A binder for this site has to satisfy two kinds of surface at once. One part is greasy, built from valine, leucine and phenylalanine side chains, and rewards nonpolar groups that shed water. Beside it lies a polar, charged rim where acidic and basic residues sit close together, so a charge that suits one neighbor may repel the next. The problem is to decide which binder positions should fill the greasy part, which should address the rim, and how much change each will tolerate.

The target is a VapC family toxin from Corynebacterium, the toxin half of a type II toxin–antitoxin system; the sequence may be one domain of it. The binder is a nanobody, a single antibody domain that makes contact mainly through its CDR loops. Every structure and every outcome described here is computed, and none has been measured. Residues are numbered sequentially along each chain.

Target sequence: MNSSGAVYVDTSALIPLAVSEVHSAWAKQVLDDKDLVSSVIGKVELARVPKRTEEFGAQILGLAAKLSLVGLNSEVVEFAGAIPGFLKALDAIHLGTWLLLRSREFHCDFVTADRQLARAATTVGATVIHPFGSEL

Starting nanobody: QVKLQESGGGLVQPGESLTLSCAVSVRSFKGLIMGWYRQAPGKQREMVASINSDGSTNYLDSVKGRFTVSRDNTKNTVKLQMNSLKPEDTAIYYCNAKLKLGDFSLDYWGQGTQVTVSS

Here is the predicted structure of the unmutated complex.
Amino acid sequence: MNSSGAVYVDTSALIPLAVSEVHSAWAKQVLDDKDLVSSVIGKVELARVPKRTEEFGAQILGLAAKLSLVGLNSEVVEFAGAIPGFLKALDAIHLGTWLLLRSREFHCDFVTADRQLARAATTVGATVIHPFGSEL
Amino acid sequence: QVKLQESGGGLVQPGESLTLSCAVSVRSFKGLIMGWYRQAPGKQREMVASINSDGSTNYLDSVKGRFTVSRDNTKNTVKLQMNSLKPEDTAIYYCNAKLKLGDFSLDYWGQGTQVTVSS
């Protein structure tokens, strides 16, 4: 997989593809025809989403199968721990994973529907795709 | 930054031998999967030989028994010994380093070195 046409996504950007909600149109638009990269932690997060119907469960499994997953290692942990400011641990792992990719010269945009994560990603120099417009 | 530099290509006659070498500038050489690929004019790039971090190797069927890949983790080098060269081995040979990050992997490539086996 190369960086052309690839984006890093956290789970908040993926769920709108499986269930109709306020960010669904945005998610479809920004993720269409993209190669999706995420952390192995994102697969865990998708597995932990409450499955209201068997159809929703199948859609979540389908999403998880589309991801190219980066493993969690000590480098990711170090990047995640060094991010300035407060982030929830799983969000820090997502952004830490993106920082690892950048450190290895794999350059991709960071896609999230989580406002705090979008701010943190911007602060560390990512080009961030988010649904908040100029009110980030 | 990962940098790969190939050397040892050239023009030879059928049945002769060449040794290709790849010098690798990298933070952690031992953890990489190293390989040699080749691309003849008008053809897709194909894997010729690979050598894993544990030293195990894989070869393209048409070069088995003729080519040997080796690595020196102290000198950060990979070599391809090519014996009994044939005209169909004519190609640009590329050194490749693969870093696996779970299911995701990154590939790094050298600039290539020409091997020409005269007919």

On the target, the greasy part includes Val37, Leu69, Val70, Leu100, Leu101 and Phe106, while Glu75, Arg104 and Glu105 supply the charges. In the starting model, the binder's CDR3 does most of the work. Its Phe104 lies among Met1, Val37, Val70, Leu101 and Phe106 of the target, and the backbones of binder residues Leu101, Asp103 and Phe104 hydrogen-bond to the target strand at Leu69 and Gly71. In CDR1, binder Arg27 forms a salt bridge with target Glu75 but also sits near the like charge of Arg104. This design is the first template, and each round changes the best design so far.

The first round makes the replacement Leu106→Tyr in CDR3. The interaction made by the Leu106→Tyr variant is predicted to gain a great deal of strength over the template. The old leucine touches target Arg104 and Phe106. The new tyrosine keeps Phe106, reaches Met1, Asn2 and Ser3, and hydrogen-bonds to Ser3, both side chain and backbone. A plausible reason is that tyrosine offers an aromatic ring to the greasy neighbors and a hydroxyl to the polar ones. Tyr106 is carried forward into the template.

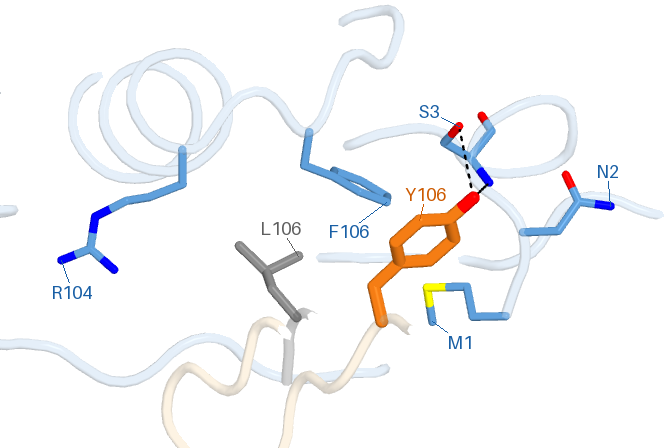
Leu106→Tyr in close-up, with the old side chain gray, the new one orange and target residues Met1, Asn2, Ser3, Arg104 and Phe106 blue. Here and below, any dashes link polar atoms that lie close in one sampled model; the discussion ignores those that don't recur across predictions.

The next round turns to the middle of CDR3 with Leu101→Asp. The predicted change in binding for Leu101→Asp is a decrease, and a large one. In the template, Leu101 nestles against target Val70 and Leu100. For the aspartate, the model finds no placement it can trust. The likely reason is charge: a carboxylate gains little beside two nonpolar side chains. The template stays as it was.

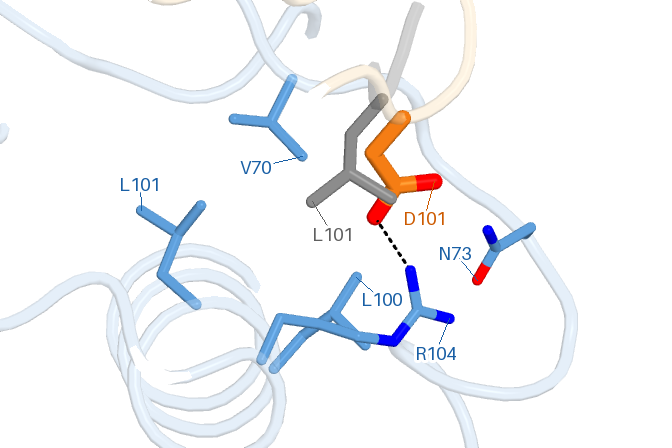
Leu101→Asp in close-up, with target residues Val70, Asn73, Leu100, Leu101 and Arg104.

A double replacement follows near the end of CDR3, Tyr106→Asn/Tyr108→His. Following it, the modelled binder–target complex shows badly impaired binding. Tyr106 had been touching Met1, Asn2, Ser3 and Phe106 of the target, and the side chain of Tyr108 had been hydrogen-bonding to the backbone of Glu105. Neither new side chain settles reliably. Asparagine has no aromatic ring to set against Phe106, which may contribute, but the two changes came together and the blame cannot be divided. The template is kept.

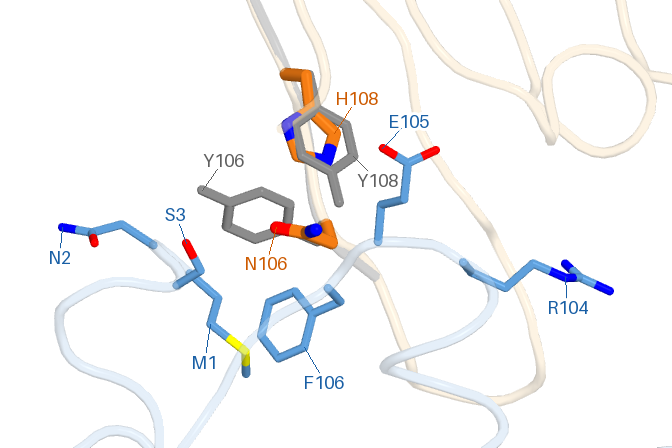
Tyr106→Asn/Tyr108→His laid onto the earlier design's pose, with target residues Met1, Asn2, Ser3, Arg104, Glu105 and Phe106.

In the following round the replacement is Gly102→Tyr, beside the strand-pairing part of CDR3. Grafting Gly102→Tyr onto the template leaves its predicted grip on the target essentially unchanged. Gly102 makes only glancing contact with target Leu69 and Gly71, whereas the tyrosine lies against Val40, Leu69, Val70 and Gly71. That is a visible gain in contact without a predicted gain in binding, and the contacts do not explain why. The template keeps its glycine.

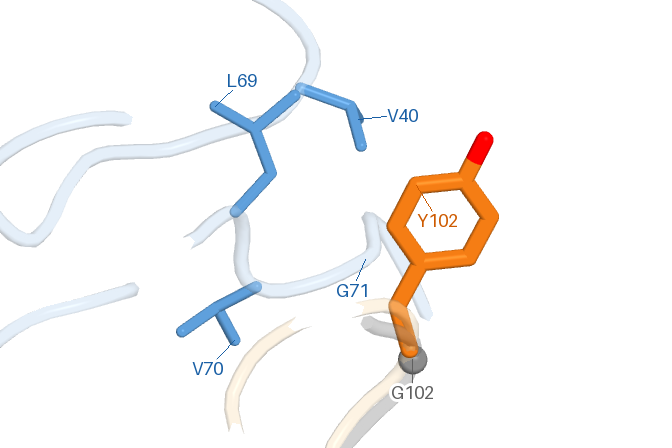
Gly102→Tyr in close-up, with target residues Val40, Leu69, Val70 and Gly71.

The same position changes again in Gly102→Asp/Ser105→Arg. The interaction made by this double variant is predicted to lose much of its strength against the template. Gly102 and Ser105 have only slight contact with the target to begin with, Ser105 near Met1, and neither charged replacement finds a dependable position. Both edits bring charge to the edge of a largely nonpolar patch, a possible reason for the loss, though the round cannot say which one matters more. Neither is kept.

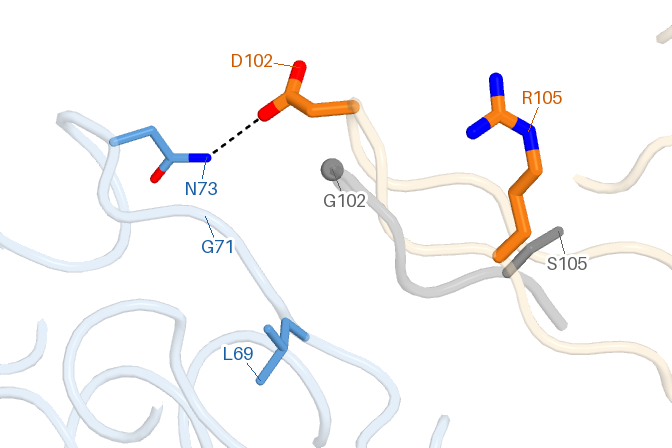
Gly102→Asp/Ser105→Arg in close-up, with target residues Leu69, Gly71 and Asn73.

Attention moves to CDR1 with Arg27→Lys/Gly31→Tyr. The predicted change in binding for this pair is an increase, clear though not as large as that of the first round. Lys27 keeps the hydrogen bond from its backbone to target Glu105, though its side chain no longer rests there as arginine's did. Gly31 had no steady contact; Tyr31 now lies against Arg104. Nearby, Val26 meets Glu105 and Ser28 engages Arg104, while Tyr106 gives up Asn2 and Tyr108 its hydrogen bond to Glu105. The new ring beside Arg104 is a likely contributor, but this round alone does not separate the two edits. Both are carried forward.

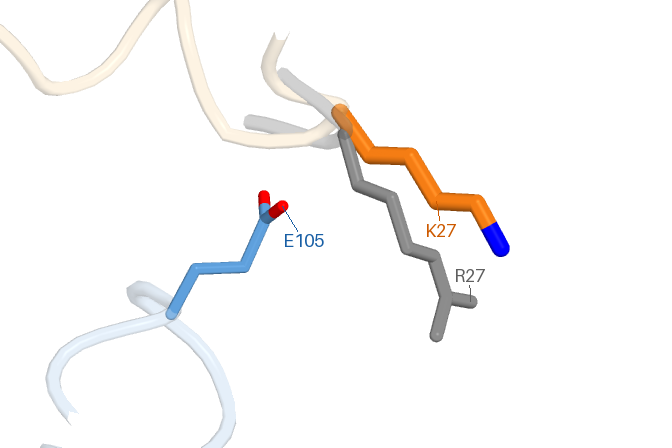
The Arg27→Lys part of the double replacement in close-up, with target residue Glu105.

The next round tests one of those positions on its own with Tyr31→Ala. Following Tyr31→Ala, the predicted complex shows impaired binding, a plain loss. Alanine still touches target Arg104, but with a much smaller side chain. Ser28 loses its side-chain hydrogen bonds to the Arg104 backbone and to Glu105, and Leu99 comes away from Phe106. The inference is that the bulk of Tyr31 helps hold this part of the interface together. Tyr31 stays in the template.

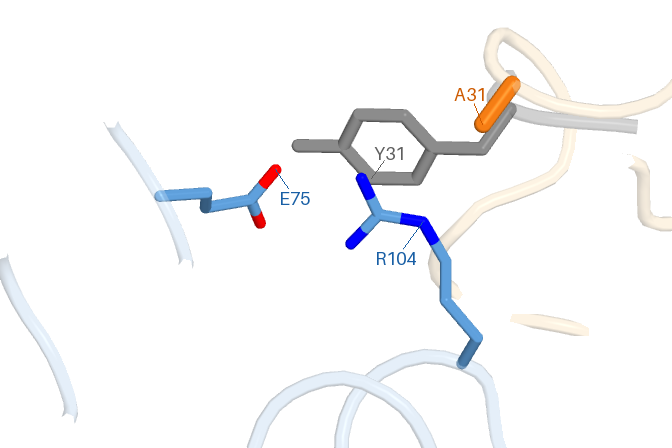
Tyr31→Ala in close-up, with target residues Glu75 and Arg104.

Val26→Leu/Phe104→Lys comes next, pairing a mild change in CDR1 with a drastic one in CDR3. Grafting it onto the template greatly loosens the predicted grip on the target. Val26 had been resting against target Glu105; Phe104 had been lodged among Val37, Val70, Leu101 and Phe106. Neither replacement is placed with confidence. A positive charge is a poor match for that nonpolar cluster, so the lysine is the likelier culprit, although the pair was not tested apart. The template is unchanged.

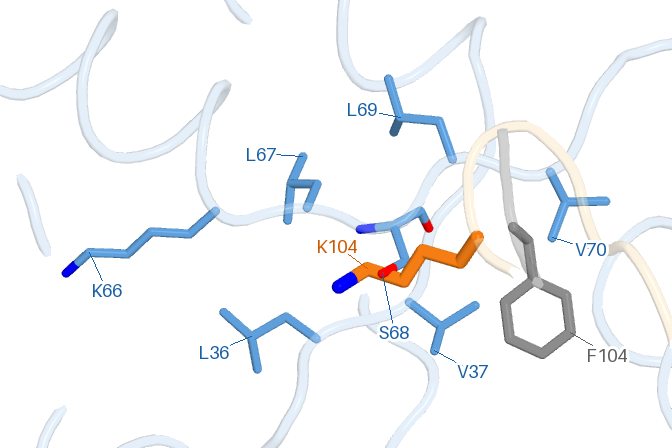
The Phe104→Lys part of the double replacement laid onto the earlier design's pose, with target residues Leu36, Val37, Lys66, Leu67, Ser68, Leu69 and Val70.

The replacements Leu99→Tyr/Phe104→Leu keep both positions uncharged. The interaction made by the variant is nevertheless predicted to lose strength against the template, though less severely than in the round before. Tyr99 holds Arg104 and adds Glu105 but gives up Phe106. Leu104 still touches Met1, Val37, Val70 and Phe106, yet loses target Leu101 and the backbone hydrogen bond to Leu69. In CDR1, Lys27 and Ser28 also drop contacts. Leucine is smaller than phenylalanine and may fill the site less well, but the shared result does not prove it. Both original residues remain.

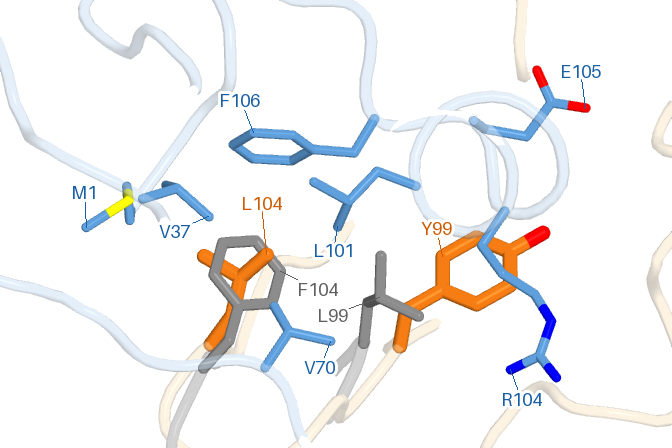
Leu99→Tyr/Phe104→Leu in close-up, with target residues Met1, Val37, Val70, Leu101, Arg104, Glu105 and Phe106.

Another nonpolar substitute for the phenylalanine appears in Ser28→Tyr/Phe104→Met. The predicted change in binding is a decrease, again a large one. Ser28 had been hydrogen-bonding to Glu105 and to the backbone of Arg104, while Phe104 occupied its nonpolar cluster. Neither new side chain has a trustworthy placement. Methionine is nonpolar but not aromatic, and tyrosine is far bulkier than serine; either could be at fault, and the round does not tell them apart. The template stands.

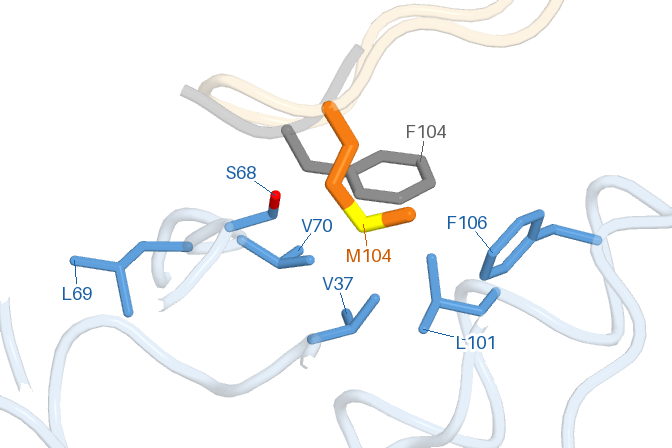
The Phe104→Met part of the double replacement in close-up, with target residues Val37, Ser68, Leu69, Val70, Leu101 and Phe106.

A single replacement, Phe104→His, now isolates this position. Following Phe104→His, the modelled complex shows severely impaired binding. The contacts with target Val37, Val70, Leu101 and Phe106 give way to a histidine whose position the model cannot fix. Histidine is aromatic too, but smaller and more polar, which probably costs it in such greasy company. Here the loss belongs to position 104 alone, and phenylalanine is retained.

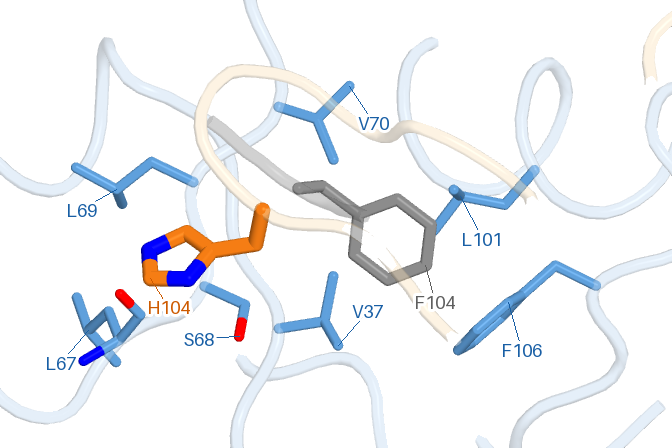
Phe104→His in close-up, with target residues Val37, Leu67, Ser68, Leu69, Val70, Leu101 and Phe106.

The charged rim is probed by Val26→Glu/Ser28→Arg. Grafting this pair onto the template loosens its predicted grip on the target by a wide margin. Val26 sits against target Glu105, and Ser28 bonds to Glu105 and the Arg104 backbone; both replacements lack a confident position. Glutamate would face the like charge of Glu105, and arginine that of Arg104, so repulsion is a reasonable inference for either. Their separate shares are unknown, and neither edit is kept.

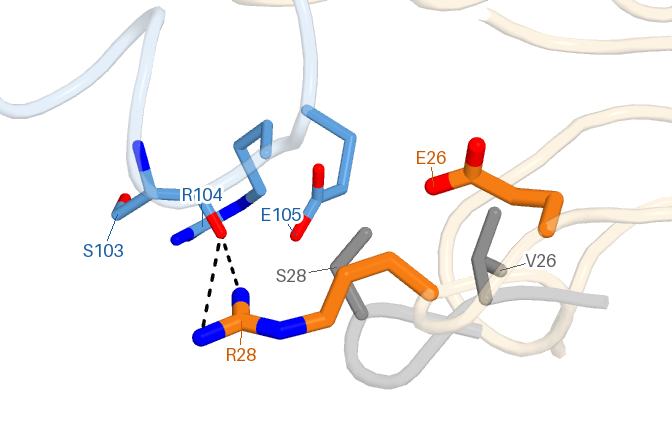
Val26→Glu/Ser28→Arg in close-up, with target residues Ser103, Arg104 and Glu105.

Much gentler chemistry is tried in Ser28→Asn/Tyr31→Phe. The interaction made by the variant is still predicted to lose much of its strength against the template. Phe31 remains beside target Arg104, as Tyr31 was. Asn28 hydrogen-bonds to the backbone of Ser103 instead, giving up serine's contacts with Arg104 and Glu105. That shift may matter, but the size of the loss exceeds what these contacts readily explain, and the edits are not separated. The template keeps Ser28 and Tyr31.

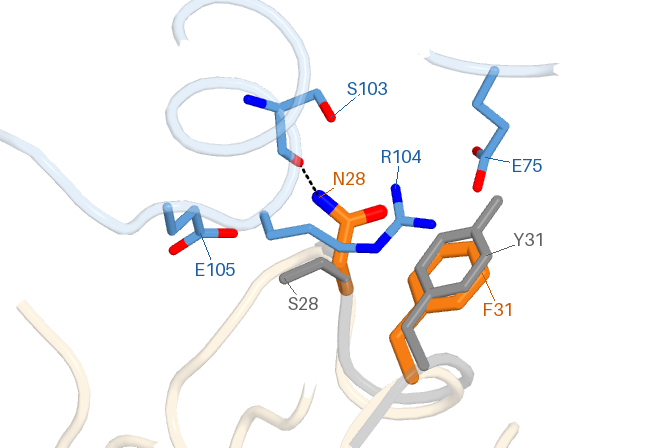
Ser28→Asn/Tyr31→Phe in close-up, with target residues Glu75, Ser103, Arg104 and Glu105.

Asparagine returns in a different pairing, Ser28→Asn/Leu99→Met. The predicted change in binding is a large decrease. Ser28's hydrogen bonds and Leu99's contacts with target Arg104 and Phe106 are replaced by two side chains without reliable placements. Both swaps are conservative in polarity, so simple chemistry offers no firm reason. Asparagine at 28 has now accompanied two large losses, each time with a partner that could share the blame. The template does not change.

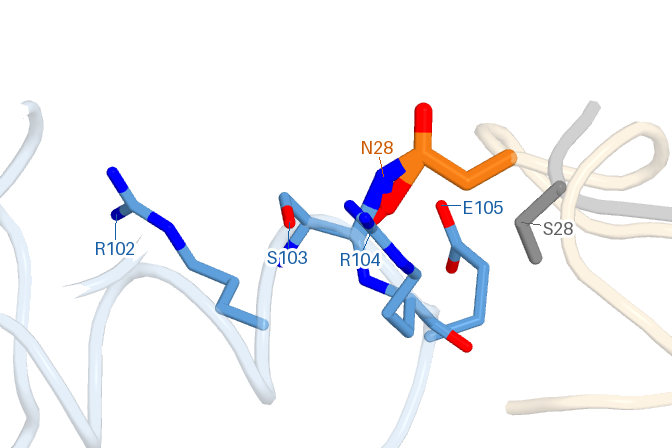
The Ser28→Asn part of the double replacement in close-up, with target residues Arg102, Ser103, Arg104 and Glu105.

Back in CDR3, the round's replacements are Leu101→His/Tyr106→Met. Following them, the predicted complex shows strongly impaired binding. Leu101 had been set against target Val70 and Leu100, with a backbone hydrogen bond to Gly71, and Tyr106 against Phe106. Neither newcomer is confidently placed. Histidine is more polar than the leucine it replaces, a likely handicap beside Val70 and Leu100, but methionine's part cannot be ruled out. Both template residues stay.

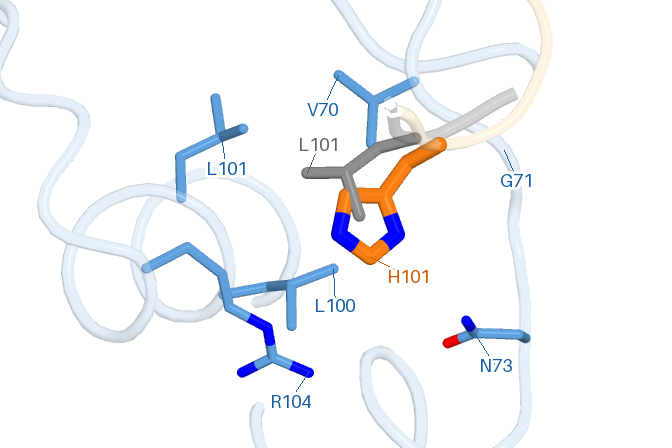
The Leu101→His part of the double replacement in close-up, with target residues Val70, Gly71, Asn73, Leu100, Leu101 and Arg104.

Tyr106→Pro examines position 106 by itself. Grafting Tyr106→Pro onto the template loosens its predicted grip on the target, a plain loss rather than a drastic one. Proline still touches target Phe106, but Leu99 loses its own contact there and Leu101 its backbone hydrogen bond to Gly71. Proline is smaller and has no aromatic ring, which may leave Phe106 less well covered. Tyrosine is kept.

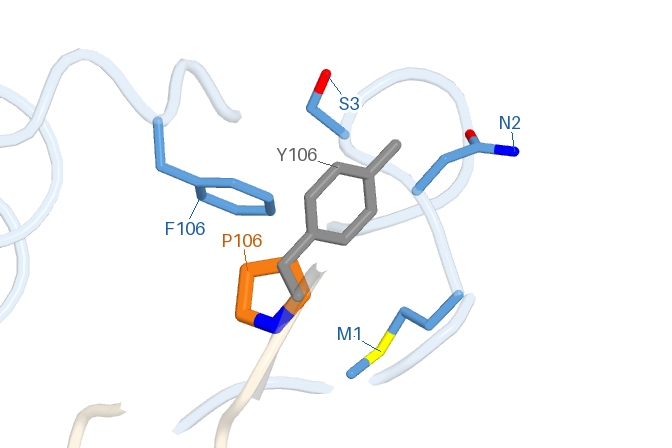
Tyr106→Pro in close-up, with target residues Met1, Asn2, Ser3 and Phe106.

At the end of CDR3, Tyr108→Gly removes a whole side chain. The interaction made by the Tyr108→Gly variant is predicted to lose strength against the template, again plainly. Tyr108 only grazes target Glu105 and Phe106, and glycine has no steady contact at all. Leu99 also parts from Phe106. Even a side chain with light contact may therefore help support its neighbors. The template retains Tyr108.

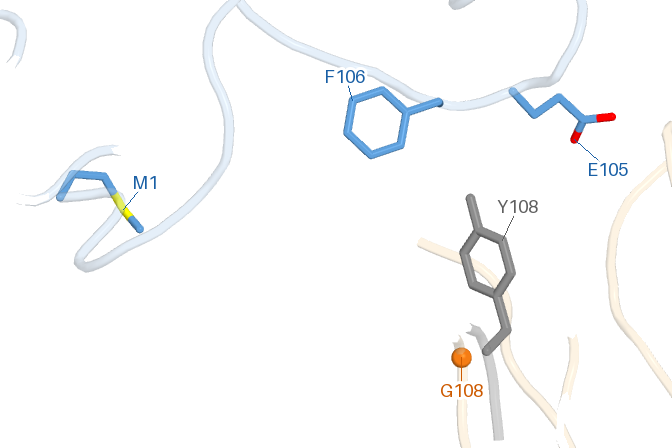
Tyr108→Gly in close-up, with target residues Met1, Glu105 and Phe106.

The overall best design is thus the template formed by Arg27→Lys/Gly31→Tyr on top of Leu106→Tyr. It is predicted to bind far better than the starting nanobody, through an interface modelled with moderate confidence.

Final nanobody: QVKLQESGGGLVQPGESLTLSCAVSVKSFKYLIMGWYRQAPGKQREMVASINSDGSTNYLDSVKGRFTVSRDNTKNTVKLQMNSLKPEDTAIYYCNAKLKLGDFSYDYWGQGTQVTVSS

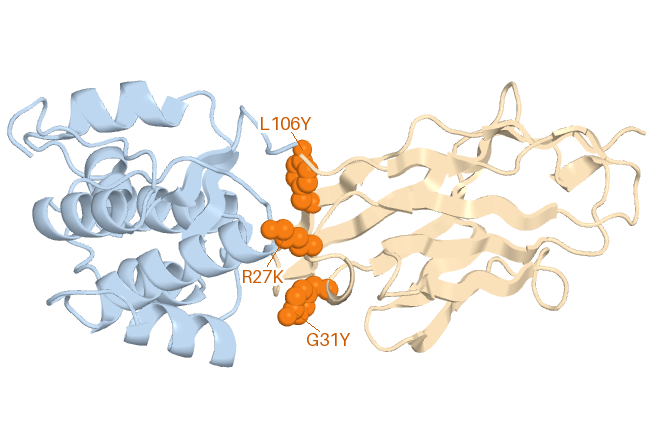
The whole final complex, with the target pale blue, the binder pale orange and the side chains that differ from the start shown as orange spheres.

What this target wants, as far as the predictions go, is a nonpolar CDR3 core framed by well-chosen neighbors. Position 104 carries the most consistent lesson: they favor phenylalanine among Val37, Val70, Leu101 and Phe106 of the target. Histidine alone is costly there, and lysine, methionine and leucine all appear in losing pairs. Position 101 favors leucine against Val70 and Leu100; aspartate alone fails badly, and histidine does so in company. Position 106 favors tyrosine, which outperforms leucine and proline in single replacements.

Around that core, tyrosine at 31 is favored over alanine beside Arg104, and tyrosine at 108 over glycine. Serine at 28 seems well suited to the rim, and Val26 and Leu99 are best left alone, but every test of these three came with a second edit, so the advice is tentative. The benefit of lysine at 27 was likewise never isolated. Position 102 accepts tyrosine without gain, while aspartate there belongs to a losing pair. The predictions advise against putting charge or extra polarity into the nonpolar cluster, and against counting new contacts as proof of better binding.